# Mutations in an antibody Fv modelled against a Streptomyces immunity protein 35 domain

## The starting design

The starting design is an antibody Fv set against an Immunity protein 35 domain-containing protein from Streptomyces.

Target sequence: MSTSEHVDWQTTADALSALPVGARALVWVRRTDGRSREAVGWLLNAVVTAEGVMLLDGSSGVPLSLDPAGVHRLHVIRYR

Starting design: VH: QVQLQQSGPGLVKPSGTLSLTCAVSGASWNVLARWSWVRQSPGRGLEWIGGILYNGSSRYSPSLKSRVTMSVDQPKNQFSLHLTSVTAADTAVYYCARLEFRTSYWGQGTLVTVSS VL: DIQLTQSPSSLSVSVGDRVTITCRASQAISNFFAWYQQKPGKAPKLLLYATDNRASGVPSRFSGSGSGTDFTLTISSLQPEDFATYYCQHTESSYFFGGGTKVEIK

In silico complex, binder last:
Amino acid sequence: MSTSEHVDWQTTADALSALPVGARALVWVRRTDGRSREAVGWLLNAVVTAEGVMLLDGSSGVPLSLDPAGVHRLHVIRYR
Amino acid sequence: QVQLQQSGPGLVKPSGTLSLTCAVSGASWNVLARWSWVRQSPGRGLEWIGGILYNGSSRYSPSLKSRVTMSVDQPKNQFSLHLTSVTAADTAVYYCARLEFRTSYWGQGTLVTVSS
Amino acid sequence: DIQLTQSPSSLSVSVGDRVTITCRASQAISNFFAWYQQKPGKAPKLLLYATDNRASGVPSRFSGSGSGTDFTLTISSLQPEDFATYYCQHTESSYFFGGGTKVEIK
């Protein structure tokens, strides 16, 4: 298991894309609501495929609109 | 297969805005991909302009950042480039591209000439 | 800001020759490094990613190596279809390209 932290989606995308095909990671999107650093966030599954990185919402199995506004920190937690 | 089709005017007046659109087909919406614009002028080679993720997160080349915006139209599966305050130095072939770590897909290229 | 300097800028060679093109970064970088081939009137095509991995459908005569500041593309036995311009690219953060190397028939 390995982890990395990022301040924006661009560096997160770079880190995920560099993992080997077949790698699996959790992406923990920490957000702010203007009052608390831990108010609203997302936990996503990432699977690295030959065609790119697939993101899956842990609750729906499909990506939701991932608003880049309000992003505080992104954590990539590779578990496979 | 992922295919990229460019559209937009090939002639722009000096001080005007260069605007191009890239329509994407054959791509899975659940793939995190960076959609990029790259230009190539005679004698200058390839120049990355910027890239945008499907969620709208963008990054621009530092040399162009003050004049560049990009946007994504998720329902239409399109992304666009706007370059303001153009001069003759912006005359180039413009490509849209999906530049992934292991793959690349490119549009057909659009020659944009900045001329009065 | 990382700048990439390719050498040579052009190269005159014959079919069957071993070709080596180099790309030097202005400071040490990771192995997130790519090579592209471009023929006149066509969009670039990805050849190698992560320094030494061939993209899908790329012949085994194309290989890459390097680390730190110095990276190379090698074509072990040049074929007629390999006459083209080659670009290096740093694929971390801002995707800067090198200035290109034109490989021409002797």

All structures and changes in binding described here are computed, not measured. H: and L: mark heavy- and light-chain residues, numbered sequentially along each chain; unprefixed residues belong to the target.

The heavy chain dominates the interface. H:Leu32 lies between a target helix (Trp9, Ala13) and a strand (Val53, Leu55). H:Arg34 and H:Arg59 form salt bridges with Asp14, while H:Phe101 and H:Arg102 meet the end of the helix and the following loop. Each candidate is compared with the parent sequence, the best design up to that point.

## H:R102S

By the model's reckoning, H:R102S is a far weaker binder than the parent sequence. H:Arg102 hydrogen-bonds to the backbone of Ser17 and Leu19 and rests against Val21, whereas the serine candidate has no reliable pose. Serine is probably too short to reach these backbone groups.

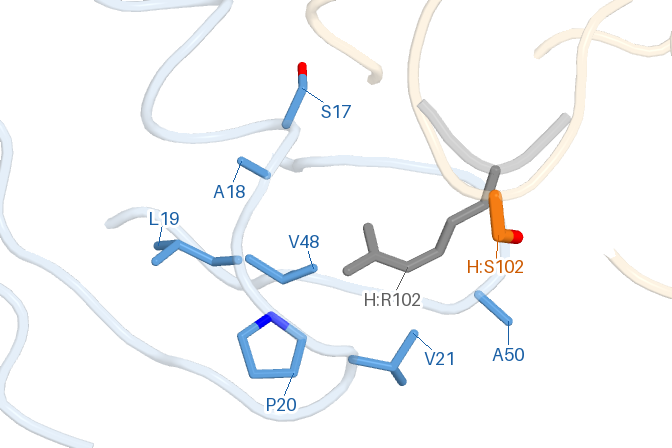
H:R102S near Ser17, Leu19 and Val21, with the old side chain gray, the new one orange and target residues blue. Here and below, any dashes link polar atoms that lie close in one sampled model; the text follows the consensus of the predictions, so the two can differ.

## H:N30F + H:L32D + H:L53Q + H:F101V

This candidate is predicted to bind much worse, and the model cannot place it with confidence. In the parent, H:Asn30 pairs with the Leu55 backbone, H:Leu32 and H:Leu53 share Trp9 and Ala13, and H:Phe101 covers Ser17 and Ala18. Putting aspartate into the hydrophobic site of H:Leu32 is plausibly costly, but no mutation is isolated.

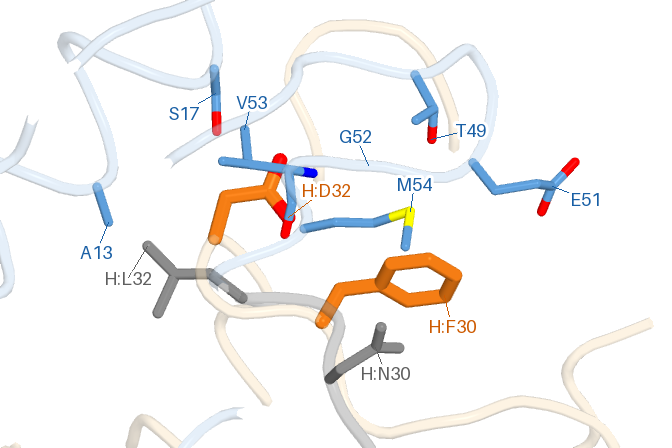
H:L32D and H:N30F laid onto the parent's pose, near Ala13, Gly52 and Val53.

## H:R34L + H:R59H + H:F101T + L:T91F

After these mutations, the computed affinity is far lower, with no dependable pose. The candidate gives up both arginines that pair with Asp14, shrinks the side chain over Ser17 and Ala18, and adds bulk where L:Thr91 only grazes Asp14. Any of these may contribute.

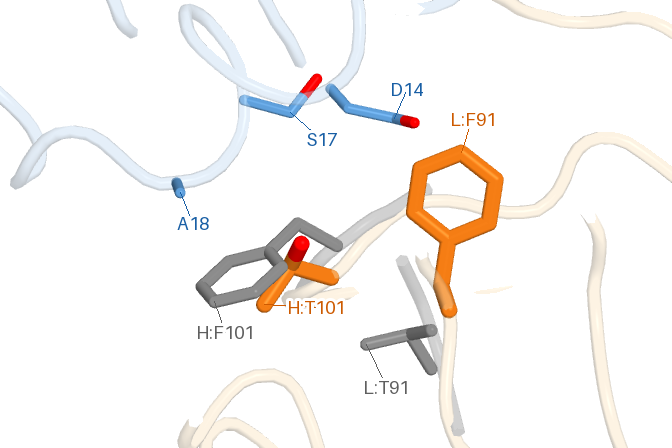
H:F101T and L:T91F laid onto the parent's pose, near Asp14, Ser17 and Ala18.

## H:R34K

One would expect H:R34K to bind about as tightly as the parent. Lysine retains a hydrogen bond to Gln10 and the Asp14 salt bridge, but drops arginine's bond to the Gln10 backbone. H:Arg59 loses its own bridge to Asp14, while new packing appears at Leu66 and Pro68. The changes seem to balance, and the parent stays.

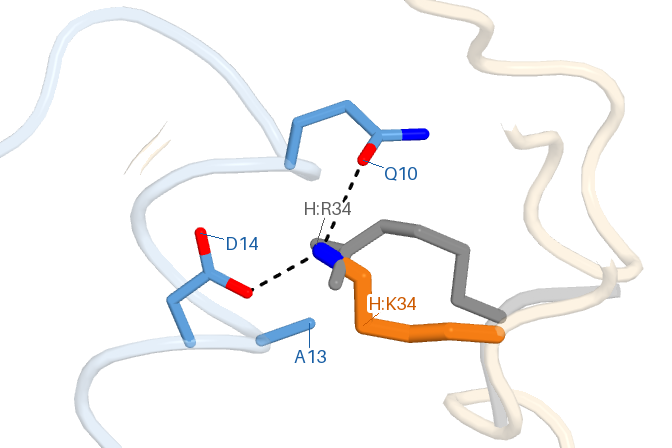
H:R34K with Gln10, Ala13 and Asp14.

## L:S93T

The model rates L:S93T about level with the parent, which is kept. Serine and threonine both only brush Asp14, so the added methyl group apparently has little to engage.

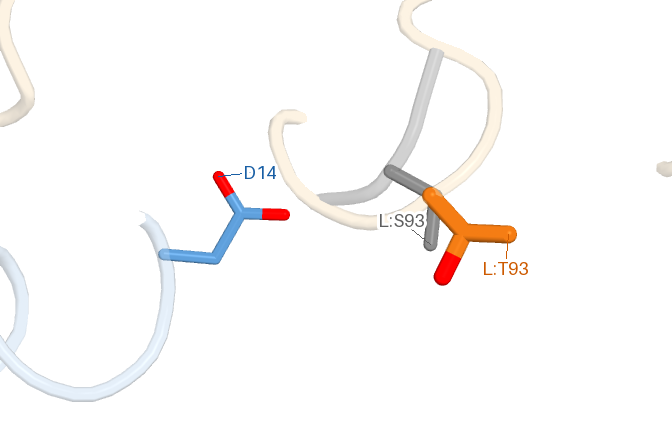
L:S93T beside Asp14.

## H:G51P + H:L53M + H:S58H + L:Y95N

Predicted binding is about the same for this candidate, and it is not adopted. H:Met53 keeps leucine's contacts with Trp9 and Gln10 but not Ala13, and L:Asn95 lacks tyrosine's hydrogen bond to Asp14. H:51 and H:58 remain marginal to Gln10. New CDR-H1 packing on Trp9, Leu16 and Leu55 may offset these losses and those of polar contacts with Asp8 and Glu51.

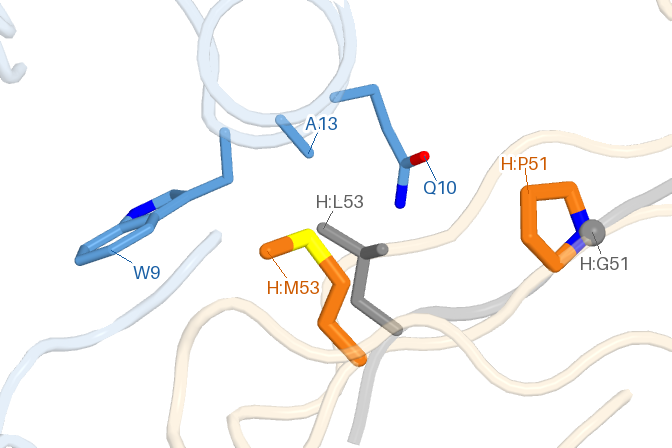
H:L53M and H:G51P with Trp9, Gln10 and Ala13.

## H:S57V

After H:S57V, the modelled affinity falls sharply, and no convincing pose remains. H:Ser57 sits against Pro68 and bonds to Gln10 through its backbone. Valine could in principle make the same bond, so its branched side chain may instead crowd the site or distort the loop.

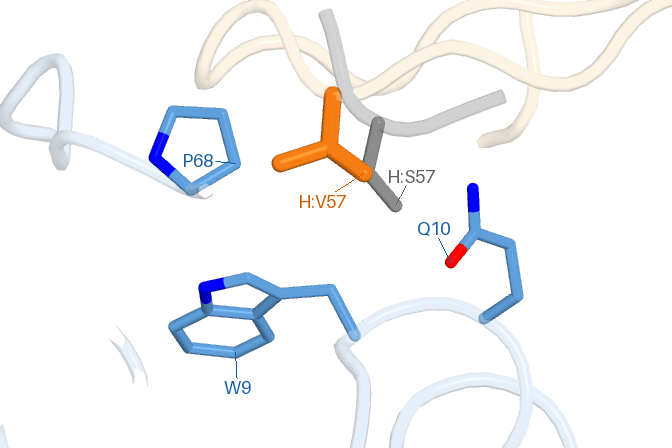
H:S57V near Trp9, Gln10 and Pro68.

## H:N30S

H:N30S is expected to bind about as well as the parent, which stays. Asparagine's backbone pairing with Leu55 gives way to a serine hydrogen bond to the Val53 backbone, and packing is added at Leu66 and Pro68. One attachment to the strand seems to substitute for another.

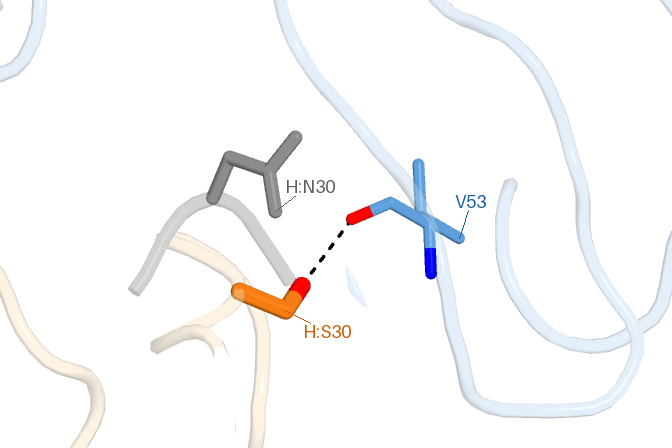
H:N30S near Val53, with the parent laid onto the candidate's pose.

## H:N30K + H:G56F + H:F101D + H:R102Y

By the model's estimate, this candidate is a much weaker binder, and its placement is uncertain. It alters the strand-pairing H:Asn30, enlarges a glycine that skims Pro68, and replaces both residues that contact Ser17. Losing H:Arg102 could be enough, given the serine result, although the other mutations may add to the effect.

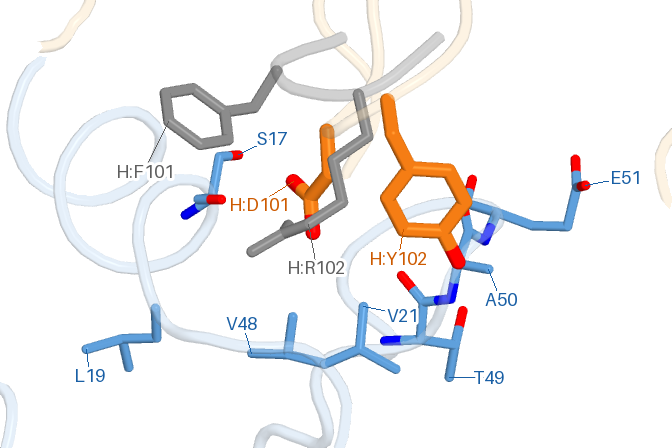
H:R102Y and H:F101D laid onto the parent's pose, near Ser17, Leu19 and Val21.

## H:R102F

The prediction for H:R102F is far poorer binding, again without a trustworthy pose. Phenylalanine offers bulk for Val21, but its ring cannot donate arginine's hydrogen bonds to the Ser17 and Leu19 backbone. Taken with serine and tyrosine, this suggests that the site needs arginine's combination of reach and hydrogen-bond donors.

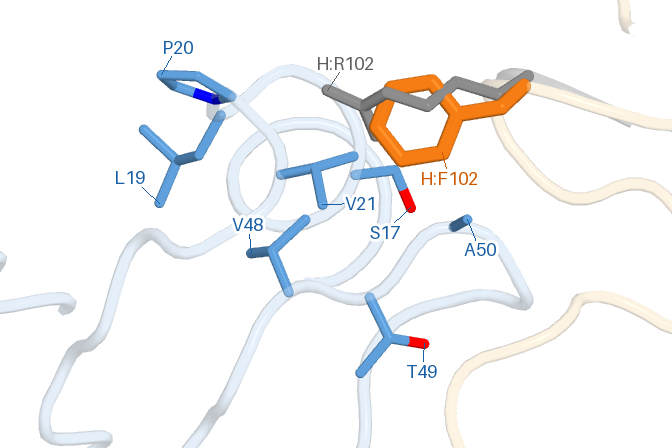
H:R102F laid onto the parent's pose, near Ser17, Leu19 and Val21.

## H:R34W

After H:R34W, the predicted affinity is higher, and the candidate becomes the parent sequence. Arginine's hydrogen bonds to Gln10 and salt bridge with Asp14 are exchanged for packing on Gln10 and Ala13 and a hydrogen bond to Asp14. The backbone bond to Gln10 passes from H:Ser57 to H:Ser58, and H:Arg59 releases Asp8. The indole probably helps by covering the helix broadly while still offering a donor, which lysine supplies without the ring and leucine lacks.

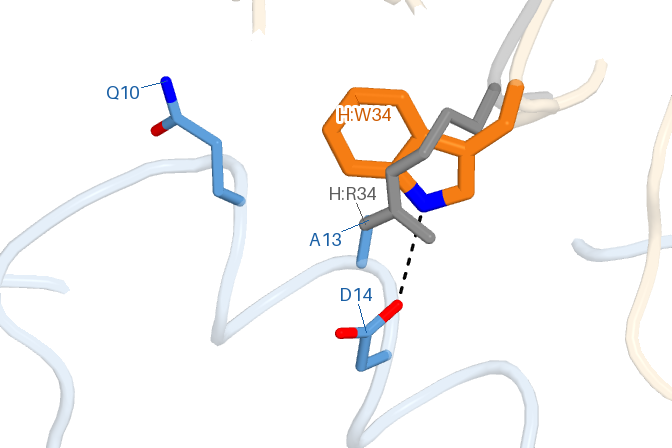
H:R34W with Gln10, Ala13 and Asp14.

## H:F101K

One would expect H:F101K to bind more tightly than the parent, and it is carried forward. Lysine preserves phenylalanine's packing on Ser17 and Ala18 and adds a hydrogen bond to Ser17. H:Leu32 gains contact with Trp9 and H:Arg59 with Gln10, although H:Trp34 loses its bond to Asp14. A long chain with a polar tip seems to suit this spot; the shorter valine, threonine and aspartate appear only alongside other mutations.

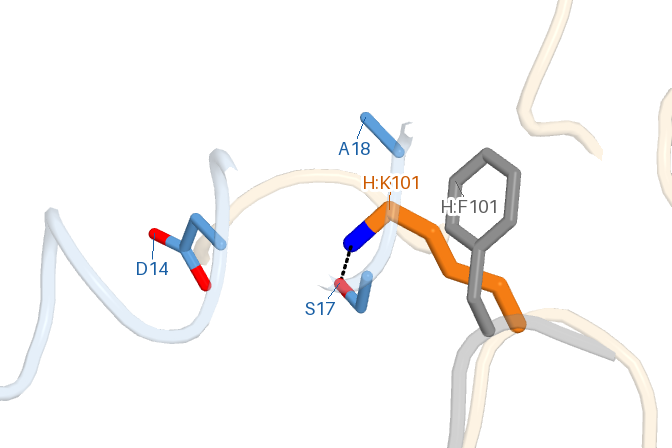
H:F101K with Asp14, Ser17 and Ala18.

## H:G56P

The model judges H:G56P a far weaker binder than the parent. Glycine makes no lasting contact, and proline scarcely reaches Pro68. However, H:Asn55 loses its packing on Pro68, H:Ser57 on Gln10 and H:Leu32 on Trp9. Proline probably restricts a turn that relies on glycine's flexibility, and a new salt bridge from H:Lys101 to Asp14 does not compensate.

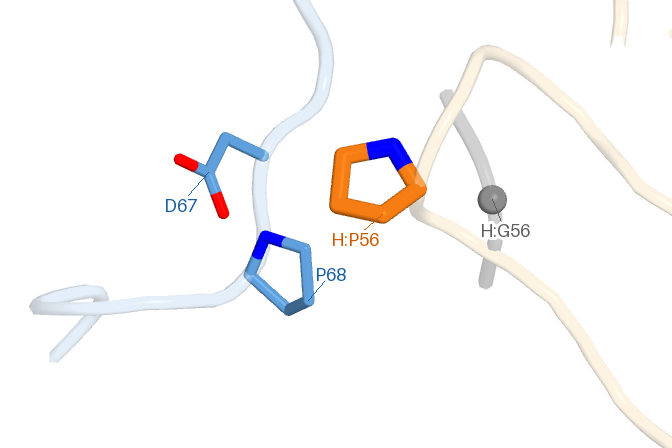
H:G56P near Asp67 and Pro68.

## H:S58G

Computed binding is essentially unchanged with H:S58G, so the parent is retained. The hydrogen bond to Gln10 comes from the binder's backbone and survives removal of the side chain.

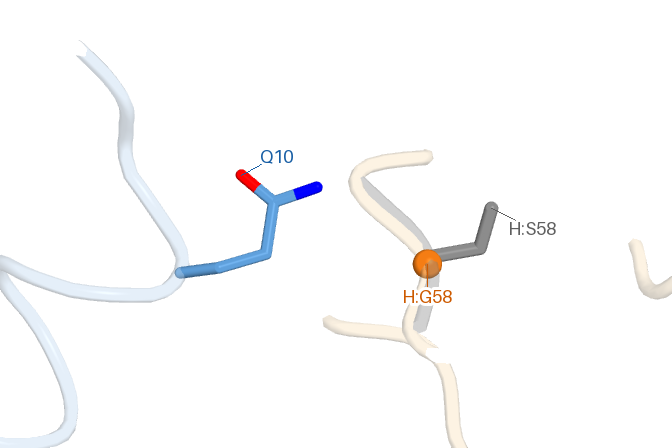
H:S58G beside Gln10.

## H:S58A

After H:S58A, the predicted affinity is about the same, and the parent again stays. Alanine keeps the backbone bond to Gln10, as glycine does, suggesting that the serine hydroxyl contributes little.

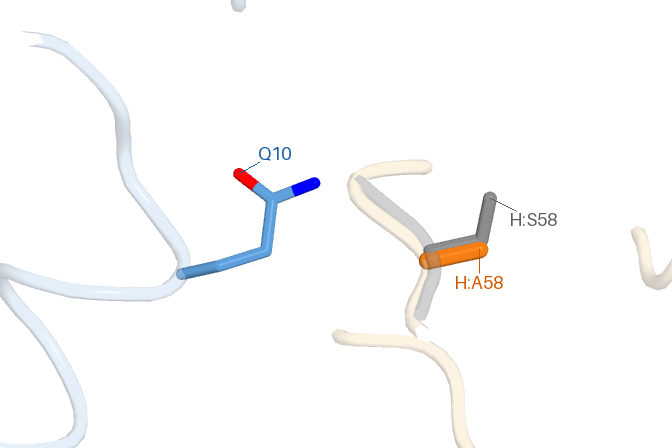
H:S58A beside Gln10.

## H:W29I + H:N55I + H:S58G + H:E100G

This candidate is expected to bind more tightly than the parent, and it is adopted. H:Asn55 bonds to the Leu66 backbone and touches Leu66 and Pro68, whereas isoleucine packs on Trp9 and Leu66, a reasonable match for a hydrophobic side chain. H:Gly58 keeps the bond to Gln10. H:29 has no persistent contact before or after, and H:100 loses only a glancing one with Ser17.

Elsewhere, H:Asn30 reaches Leu64, H:Tyr54 bonds to the Pro63 backbone and H:Trp34 regains Asp14, while H:Arg59 loses a bond to the Gln10 backbone. H:S58G alone makes little difference, and the gain cannot be assigned to any single mutation.

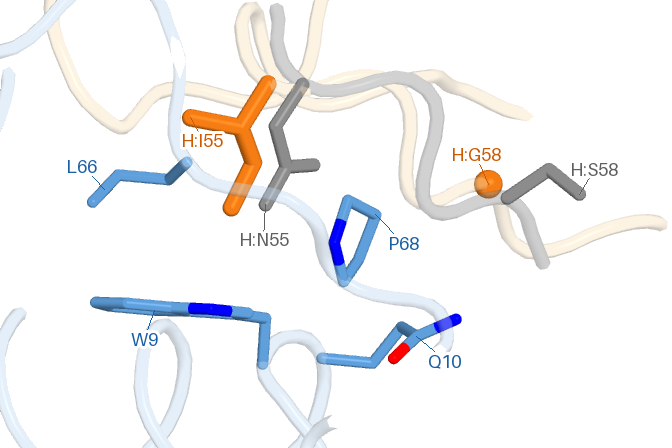
H:N55I and H:S58G with Trp9, Gln10, Leu66 and Pro68.

## The resulting design

The best design carries H:W29I + H:R34W + H:N55I + H:S58G + H:E100G + H:F101K. It is predicted to bind far better than the starting design, with a confidently modelled interface.

Final design: VH: QVQLQQSGPGLVKPSGTLSLTCAVSGASINVLAWWSWVRQSPGRGLEWIGGILYIGSGRYSPSLKSRVTMSVDQPKNQFSLHLTSVTAADTAVYYCARLGKRTSYWGQGTLVTVSS VL: DIQLTQSPSSLSVSVGDRVTITCRASQAISNFFAWYQQKPGKAPKLLLYATDNRASGVPSRFSGSGSGTDFTLTISSLQPEDFATYYCQHTESSYFFGGGTKVEIK

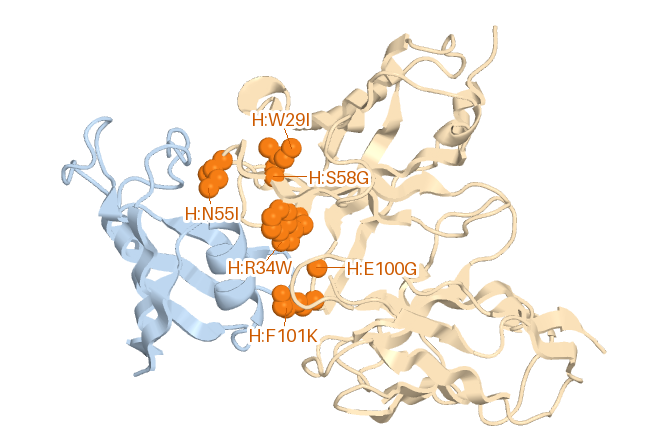
The whole final complex, with the target pale blue, the binder pale orange and side chains that differ from the start as orange spheres.

## What the target wants from a binder

The predictions favor hydrophobic side chains at H:32, H:53 and H:55 around Trp9, with H:Leu32 also pairing with the Val53 backbone. Along the helix, they favor tryptophan at H:34, which combines packing on Gln10 with a donor for Asp14, and lysine at H:101 over Ser17 and Ala18. Arginine at H:102, bonded to the Ser17 and Leu19 backbone, is preferred to every replacement tried. H:Arg59 at Asp14 and H:Arg98 and H:Tyr105 at Glu51 supply further polar contacts, though none is tested alone.

H:58 accepts serine, glycine or alanine, and H:N30S and L:S93T make little predicted difference. The predictions argue against removing H:Arg102, placing proline at H:56 or placing valine at H:57. They also suggest caution with a charge at H:32 or with removing both Asp14 salt bridges at once, although that evidence comes only from combined mutations.